# Tuning a helical minibinder against a Francisella sensor kinase

The starting design is a 64-residue minibinder of three helices, lying against a largely helical stretch of a sensor histidine kinase from Francisella tularensis.

Target sequence: LQKSMLSSVSHDLKTPLASILGALSSIKSYKDSFNPEQQVEILDLALTESKRLDSYIDNIIQMIKVDSGKLSLNIQNVNSNFFLT

Starting design: SKIFKTIILIVAAIIGIIAALNDDDDAEELLEELLDLVDDEEKEEVKRYFRKGKKILKDILKNL

The predicted pose of the binder on its target:
Amino acid sequence: LQKSMLSSVSHDLKTPLASILGALSSIKSYKDSFNPEQQVEILDLALTESKRLDSYIDNIIQMIKVDSGKLSLNIQNVNSNFFLT
Amino acid sequence: SKIFKTIILIVAAIIGIIAALNDDDDAEELLEELLDLVDDEEKEEVKRYFRKGKKILKDILKNL
């Protein structure tokens, strides 16, 4: 039951992670092909996507805790800093 | 770059979450790809963030 949801979350995370890794790999492999402004733009997009995943994971974790009776759900979805702190 | 490193560490923690969710070879492959993007001096810090993400989820799952 919970296992089915967690497996689905795992699969949903892999595609955006591959995209983020691809962006980082491109900067590392082709850094001389990008001017500094282009590098910042690519990194900023990758950072934005990484923060969206962090928030998504925090929401899933809160849902798991509510389902187990361990946490009251905050309806406004708390901004996640789980991995940044 | 500081932004580059920040993204690396966030991704490391997320890969740790995947490892805790699934406990299969996919997370190990992702971690290896991530480690290839950093210098040897930085690899231990990356691994620490991976372990932090993994521990966070395993602690939550242990209490289900």
């Amino acid at each position: 039951l919970q296992k089915s949801m967690l497996s689905s979350v795992s699969h949903d995370l892999k595609t955006p992670l591959a995209s983020i890794l691809g962006a980082l790999s491109s900067i590392k492999s082709y850094k001389d092909s990008f001017n500094p402004e282009q590098q910042v733009e690519i990194l900023d997009l990758a950072l934005t996507e990484s923060k969206r995943l962090d928030s998504y994971i925090d929401n899933i974790i809160q849902m798991i805790k509510v389902d187990s009776g361990k946490l009251s759900l905050n309806i406004q979805n708390v901004n996640s800093n789980f991995f940044l702190t | 770059s500081k932004i580059f490193k920040t993204i690396i560490l966030i991704v490391a923690a997320i890969i740790g979450i995947i490892a805790a969710l699934n406990d299969d070879d996919d997370a190990e492959e992702l971690l290896e790809e991530l480690l290839d993007l950093v210098d040897d001096e930085e690899k231990e810090e990356v691994k620490r963030y991976f372990r932090k993400g993994k521990k966070i989820l395993k602690d939550i799952l242990k209490n289900l």

Every structure and binding outcome here is a prediction, with no measured affinity behind it.

Binder helix 1 supplies most of the interface. Its I3, F4, I7 and I8 cover a hydrophobic patch formed by target L24, L43, A46 and L47. Further along, binder V11, I14, I17 and I18 meet the surface around target L13, L17, L53 and I57, and binder L21 reaches target L6 and S10. Helix 2 runs alongside, with binder D26 forming a salt bridge to target K14, and binder L34 and L37 resting near target L21 and L24. Helix 3 and the tail meet the target around I61, I64 and K70.

## 1. E33Q

The first variant, E33Q, ranks higher than the starting design and becomes the incumbent. This helix 2 residue only grazes target L21, whether it is glutamate or glutamine. A neutral amide may be easier than a charge to accommodate beside a hydrophobic surface, but the contacts themselves do not explain the gain.

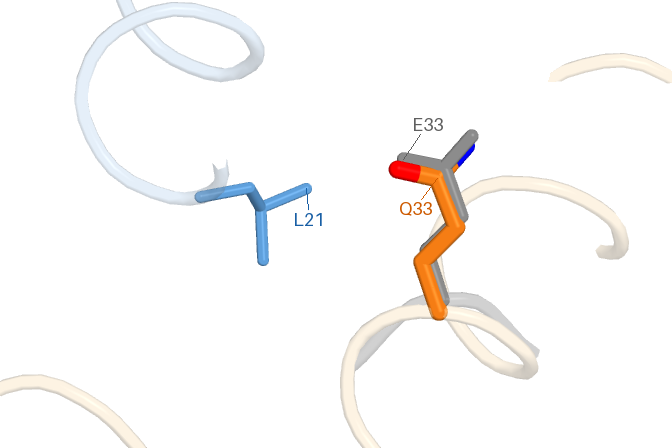
E33Q beside target L21, with the old side chain in gray, the new one in orange and the target in blue. Here and below, any dashes link polar atoms that lie close in one sampled model; only those that persist from model to model count as bonds in the text.

## 2. N22L

With N22L, computed binding goes down sharply, and the asparagine stays. Binder N22 sits in the loop after helix 1 and makes no lasting contact with the target, yet with leucine there the binder can no longer be placed reliably. The likely trouble is the turn itself, since asparagine adopts backbone conformations that are costly for leucine.

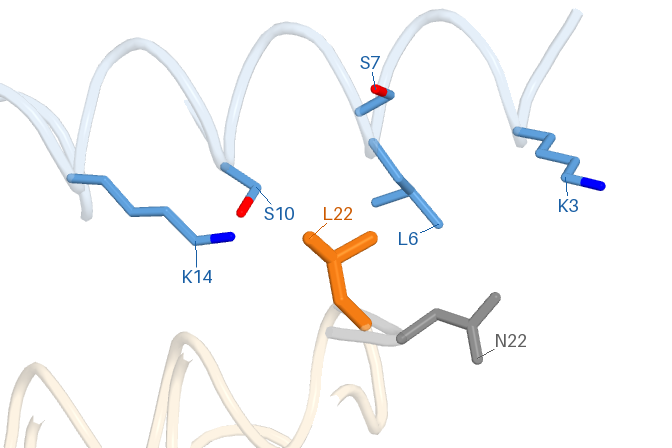
N22L with target K3, L6, S7, S10 and K14.

## 3. N22G

At the same position, N22G is predicted to be beneficial and is carried forward. Glycine has no persistent target contact either, but its binder neighbor D23 now lies against target K14. Glycine tolerates unusual backbone angles even better than asparagine, so a turn that needs such angles would account for the order of glycine, then asparagine, then leucine.

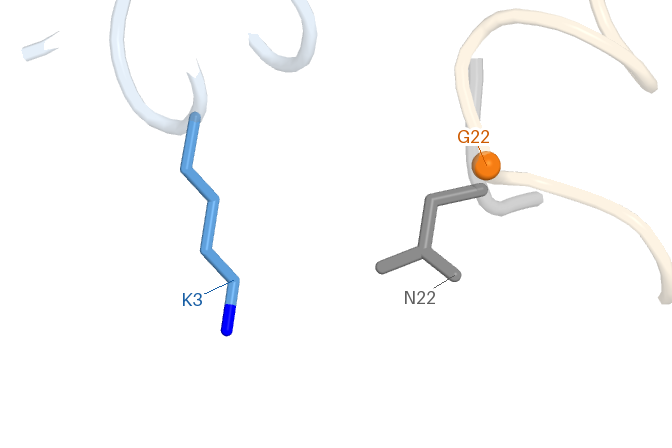
N22G with target K3.

## 4. L21I

The mutation L21I, at the end of binder helix 1, is predicted to stabilize the complex and joins the incumbent. Leucine touches target L6, V9 and S10, while isoleucine keeps L6 and S10. Elsewhere, binder L61 reaches target L6, and binder L37 loses target K28. Isoleucine branches closer to the backbone, which may let helices 1 and 3 settle together around target L6.

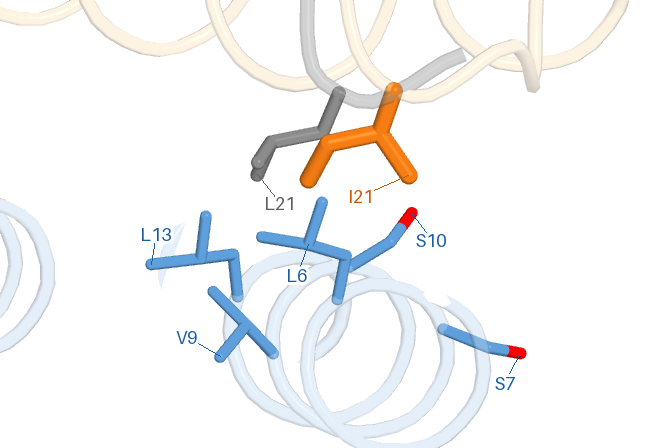
Binder L21I among target L6, S7, V9, S10 and L13.

## 5. G22L

The G22L variant ranks far lower than the incumbent, so glycine is retained. A loop residue with no regular target partner again gives way to leucine, and again no dependable binding mode emerges. Leucine fares badly in both backgrounds, which supports the idea that the loop's own geometry matters here.

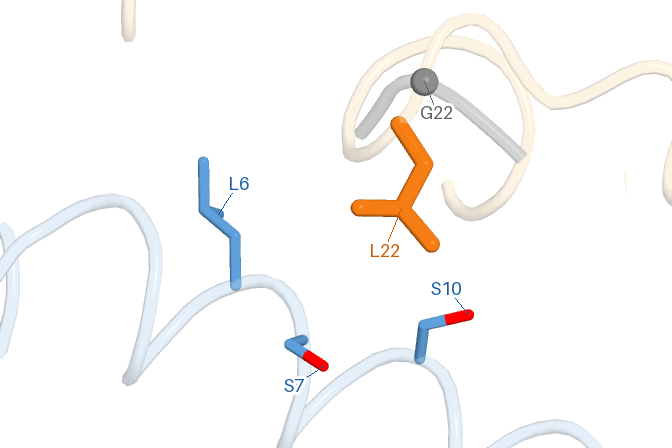
G22L near target L6, S7 and S10.

## 6. I7Y

On helix 1, I7Y is predicted to be strongly deleterious and is dropped. Binder I7 nestles among target L24, L43, A46 and L47, an entirely aliphatic setting. The tyrosine complex is too uncertain to read contacts from, but a long, rigid ring with a polar tip probably cannot fit the space that isoleucine fills.

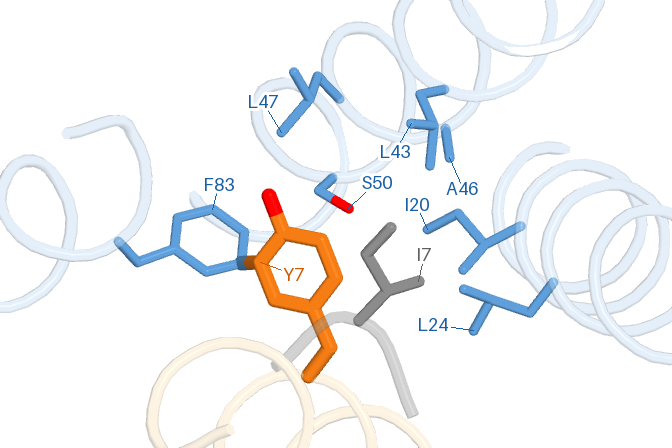
I7Y with surrounding target residues, including L24, L43, A46 and L47.

## 7. G53S

G53S, in helix 3, leaves computed binding about where it was, and the incumbent stands. Glycine just brushes target F83, while serine has no consistent target contact, and binder I60 loses its contact with target I61. Neither change registers in the outcome, suggesting that this edge of the interface accepts either small residue.

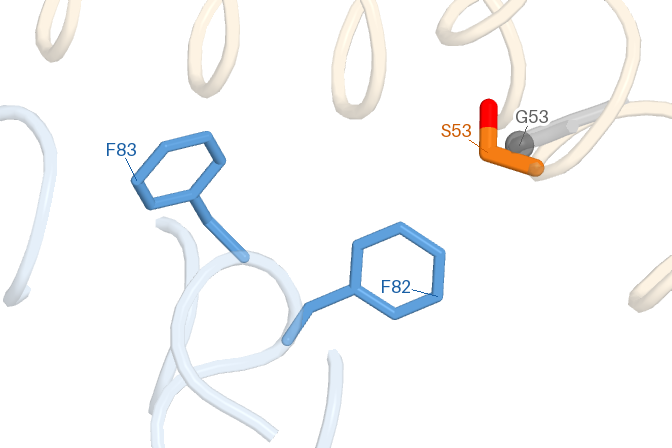
G53S beside target F82 and F83.

## 8. L30V

In helix 2, L30V is predicted to destabilize the complex substantially and is not kept. Leucine and valine both make only glancing contact with target L17 and L21, so the visible differences lie elsewhere. Binder I3 loses target L43, binder I14 loses target L13, and the hydrogen bond from binder D23 to target S10 disappears, although binder L37 regains target K28. One reading is that binder L30 braces helix 1, a job done poorly by valine, which is shorter and less comfortable in a helix.

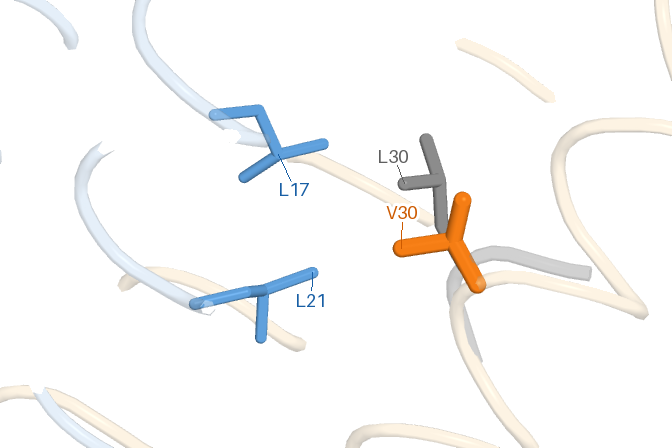
L30V with target L17 and L21.

## 9. I7K

I7K sends computed binding steeply down, and isoleucine stays. In place of the snug fit against target L24, L43, A46 and L47, there is no trustworthy arrangement of the two chains. Lysine would presumably have to bury its charge among hydrocarbons. Taken with tyrosine, this suggests a site that prefers a compact, nonpolar side chain.

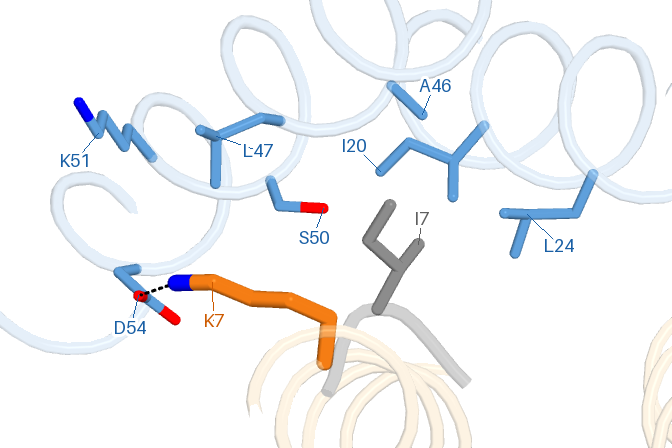
I7K with nearby target residues, including I20, L24, A46, L47 and S50.

## 10. N63R

Near the binder's C terminus, N63R is predicted to be neutral and is not adopted. Asparagine and arginine both make a backbone hydrogen bond to target K70. A main-chain interaction need not depend on the side chain, which probably explains why the added length and charge matter so little.

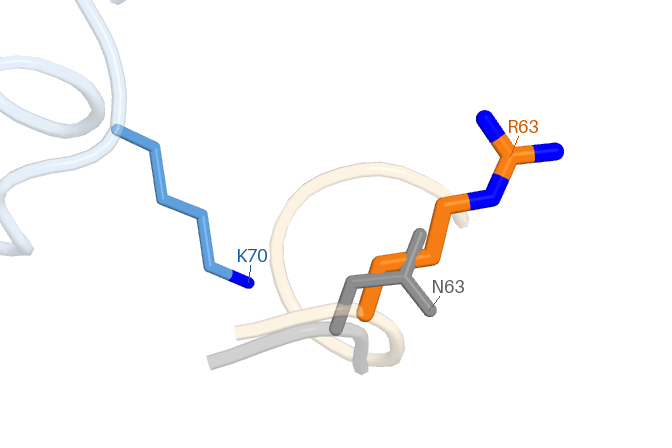
N63R beside target K70.

## 11. L30H

The variant carrying L30H ranks far below the incumbent and is set aside. Leucine only skims target L17 and L21, yet histidine leaves the binder's placement unresolved. A polar ring would be a poor substitute in a hydrophobic brace between helices, so the result fits the structural role suggested by valine.

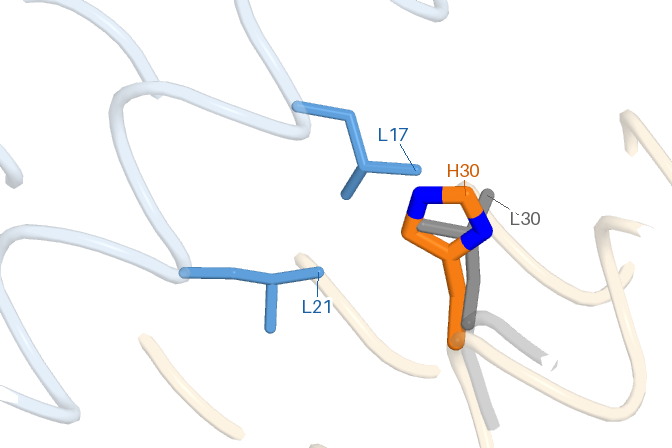
L30H with target L17 and L21.

## 12. I3M and I14L

With I3M and I14L together in helix 1, computed binding goes up, and this variant becomes the incumbent. Binder M3 keeps isoleucine's contacts with target L43 and L47 and extends to V40. Binder L14 retains target L17, L53 and I57 but gives up L13. Along the same helix, T6 gains target L47, V11 gains target L21 and I21 gains target V9, while in helix 3 binder I56 loses target F82.

Methionine's longer reach and leucine's different branching may seat helix 1 more evenly on the hydrophobic surface. Neither mutation is tested alone, so the credit belongs to the pair.

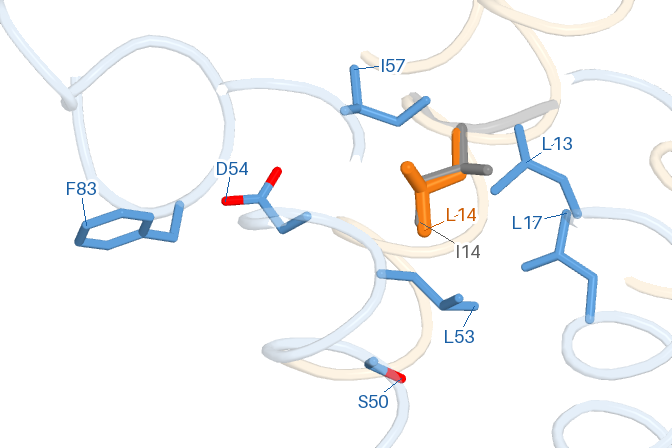
I14L among target residues including L13, L17, L53 and I57.

## 13. L14Y

L14Y is predicted to destabilize the complex greatly, so leucine remains. Tyrosine still meets target L17, L53 and I57, and it adds contact with target D54, including a hydrogen bond to its backbone. Binder V11 also picks up target I20. However, binder M3 and T6 both lose target L47, and binder I10 loses target S50. The larger ring seems to lever the start of helix 1 away, at a cost the new hydrogen bond does not repay.

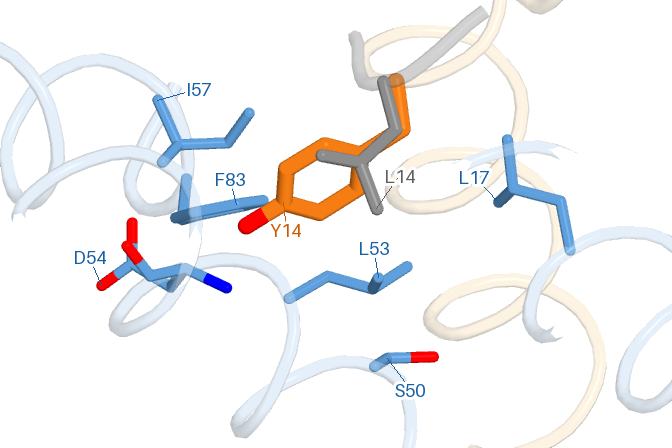
L14Y with target L17, S50, L53, D54, I57 and F83.

## 14. L30A

For L30A, the predicted effect is strongly deleterious, and the incumbent is unchanged. In this background binder L30 rests against target L21, whereas alanine touches target L17 instead. Contacts shift along helix 1: F4, L14 and I15 gain target I27, S50 and L17, respectively, while T6, I8 and I10 lose target L47, L24 and S50. The binder may be shifting to fill the space that leucine leaves. Valine, histidine and alanine together suggest that both size and hydrophobicity count here.

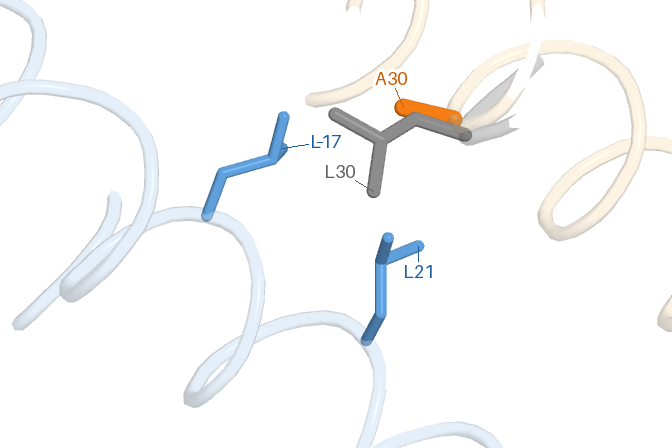
L30A with target L17 and L21.

## 15. I8M

The I8M variant ranks level with the incumbent and is not carried forward. On helix 1, isoleucine sits firmly against target L24, which methionine only brushes, and a salt bridge appears between binder D39 and target K28. These changes may offset each other, or both may be minor.

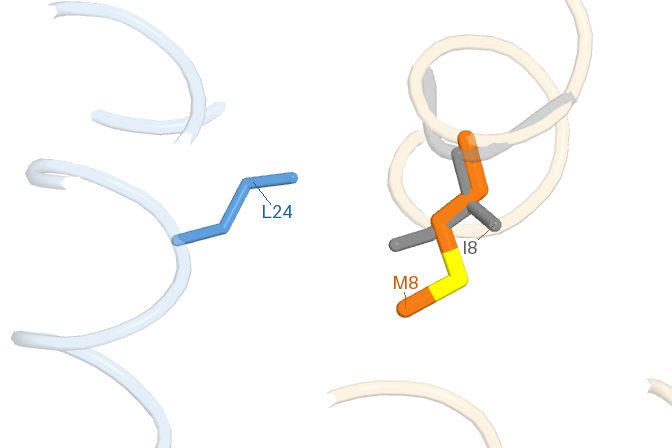
I8M beside target L24.

## 16. L64M

At the binder's last residue, L64M makes no appreciable difference to computed binding, and leucine is kept. Methionine preserves the contact with target I64 and adds target Q2, while binder I56 recovers target F82. Chain ends tend to be mobile, which may be why extra contact here brings no predicted benefit.

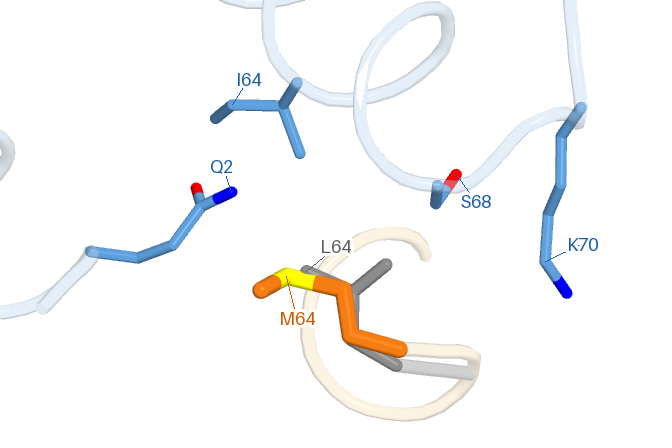
L64M with target Q2, I64, S68 and K70.

## 17. Y49W

Y49W, in helix 3, is predicted to be neutral, leaving the incumbent in place. Neither aromatic side chain stays in touch with the target, so the larger ring apparently has nothing to add to the interface.

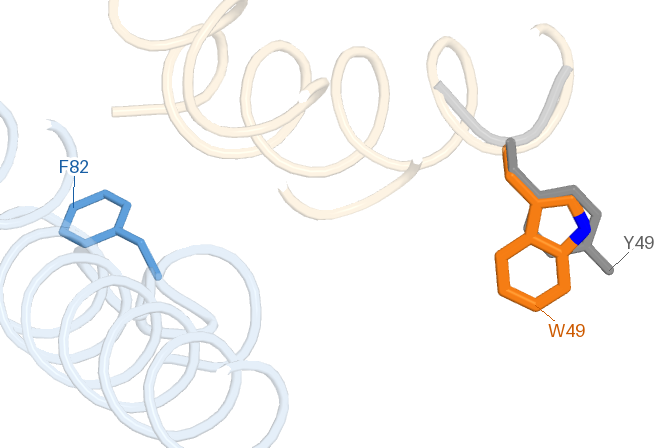
Y49W with target F82.

## The final design and what the target favors

The best design overall is variant 12, which carries I3M, I14L, L21I, N22G and E33Q. It ranks far higher than the start, and its interface is predicted with confidence.

Final sequence: SKMFKTIILIVAALIGIIAAIGDDDDAEELLEQLLDLVDDEEKEEVKRYFRKGKKILKDILKNL

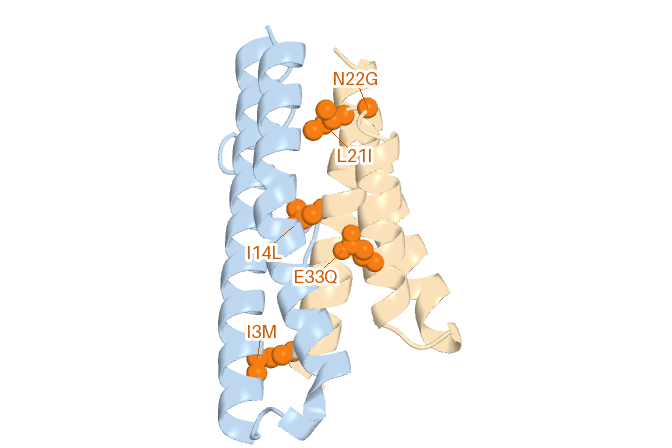
The whole final complex, with the target in pale blue, the binder in pale orange and the side chains that differ from the start as orange spheres.

The predictions favor a continuous aliphatic face on binder helix 1. Isoleucine at position 7 suits the patch formed by target L24, L43, A46 and L47. Methionine at 3 and leucine at 14 are favored as a pair, the first reaching target V40 and the second lying among target L17, L53 and I57. Isoleucine at 21 finishes the face against target L6, V9 and S10. Beside it, binder D23 and D26 form modelled salt bridges with target K14, though no variant tests them.

Supporting positions matter too. The predictions prefer glycine in the binder's turn at 22, leucine at 30, and glutamine over glutamate at 33, while the substitutions tried at 8, 49, 53, 63 and 64 make little difference. They argue against tyrosine at 7 or 14, lysine at 7, leucine at 22, and a smaller or more polar side chain at 30.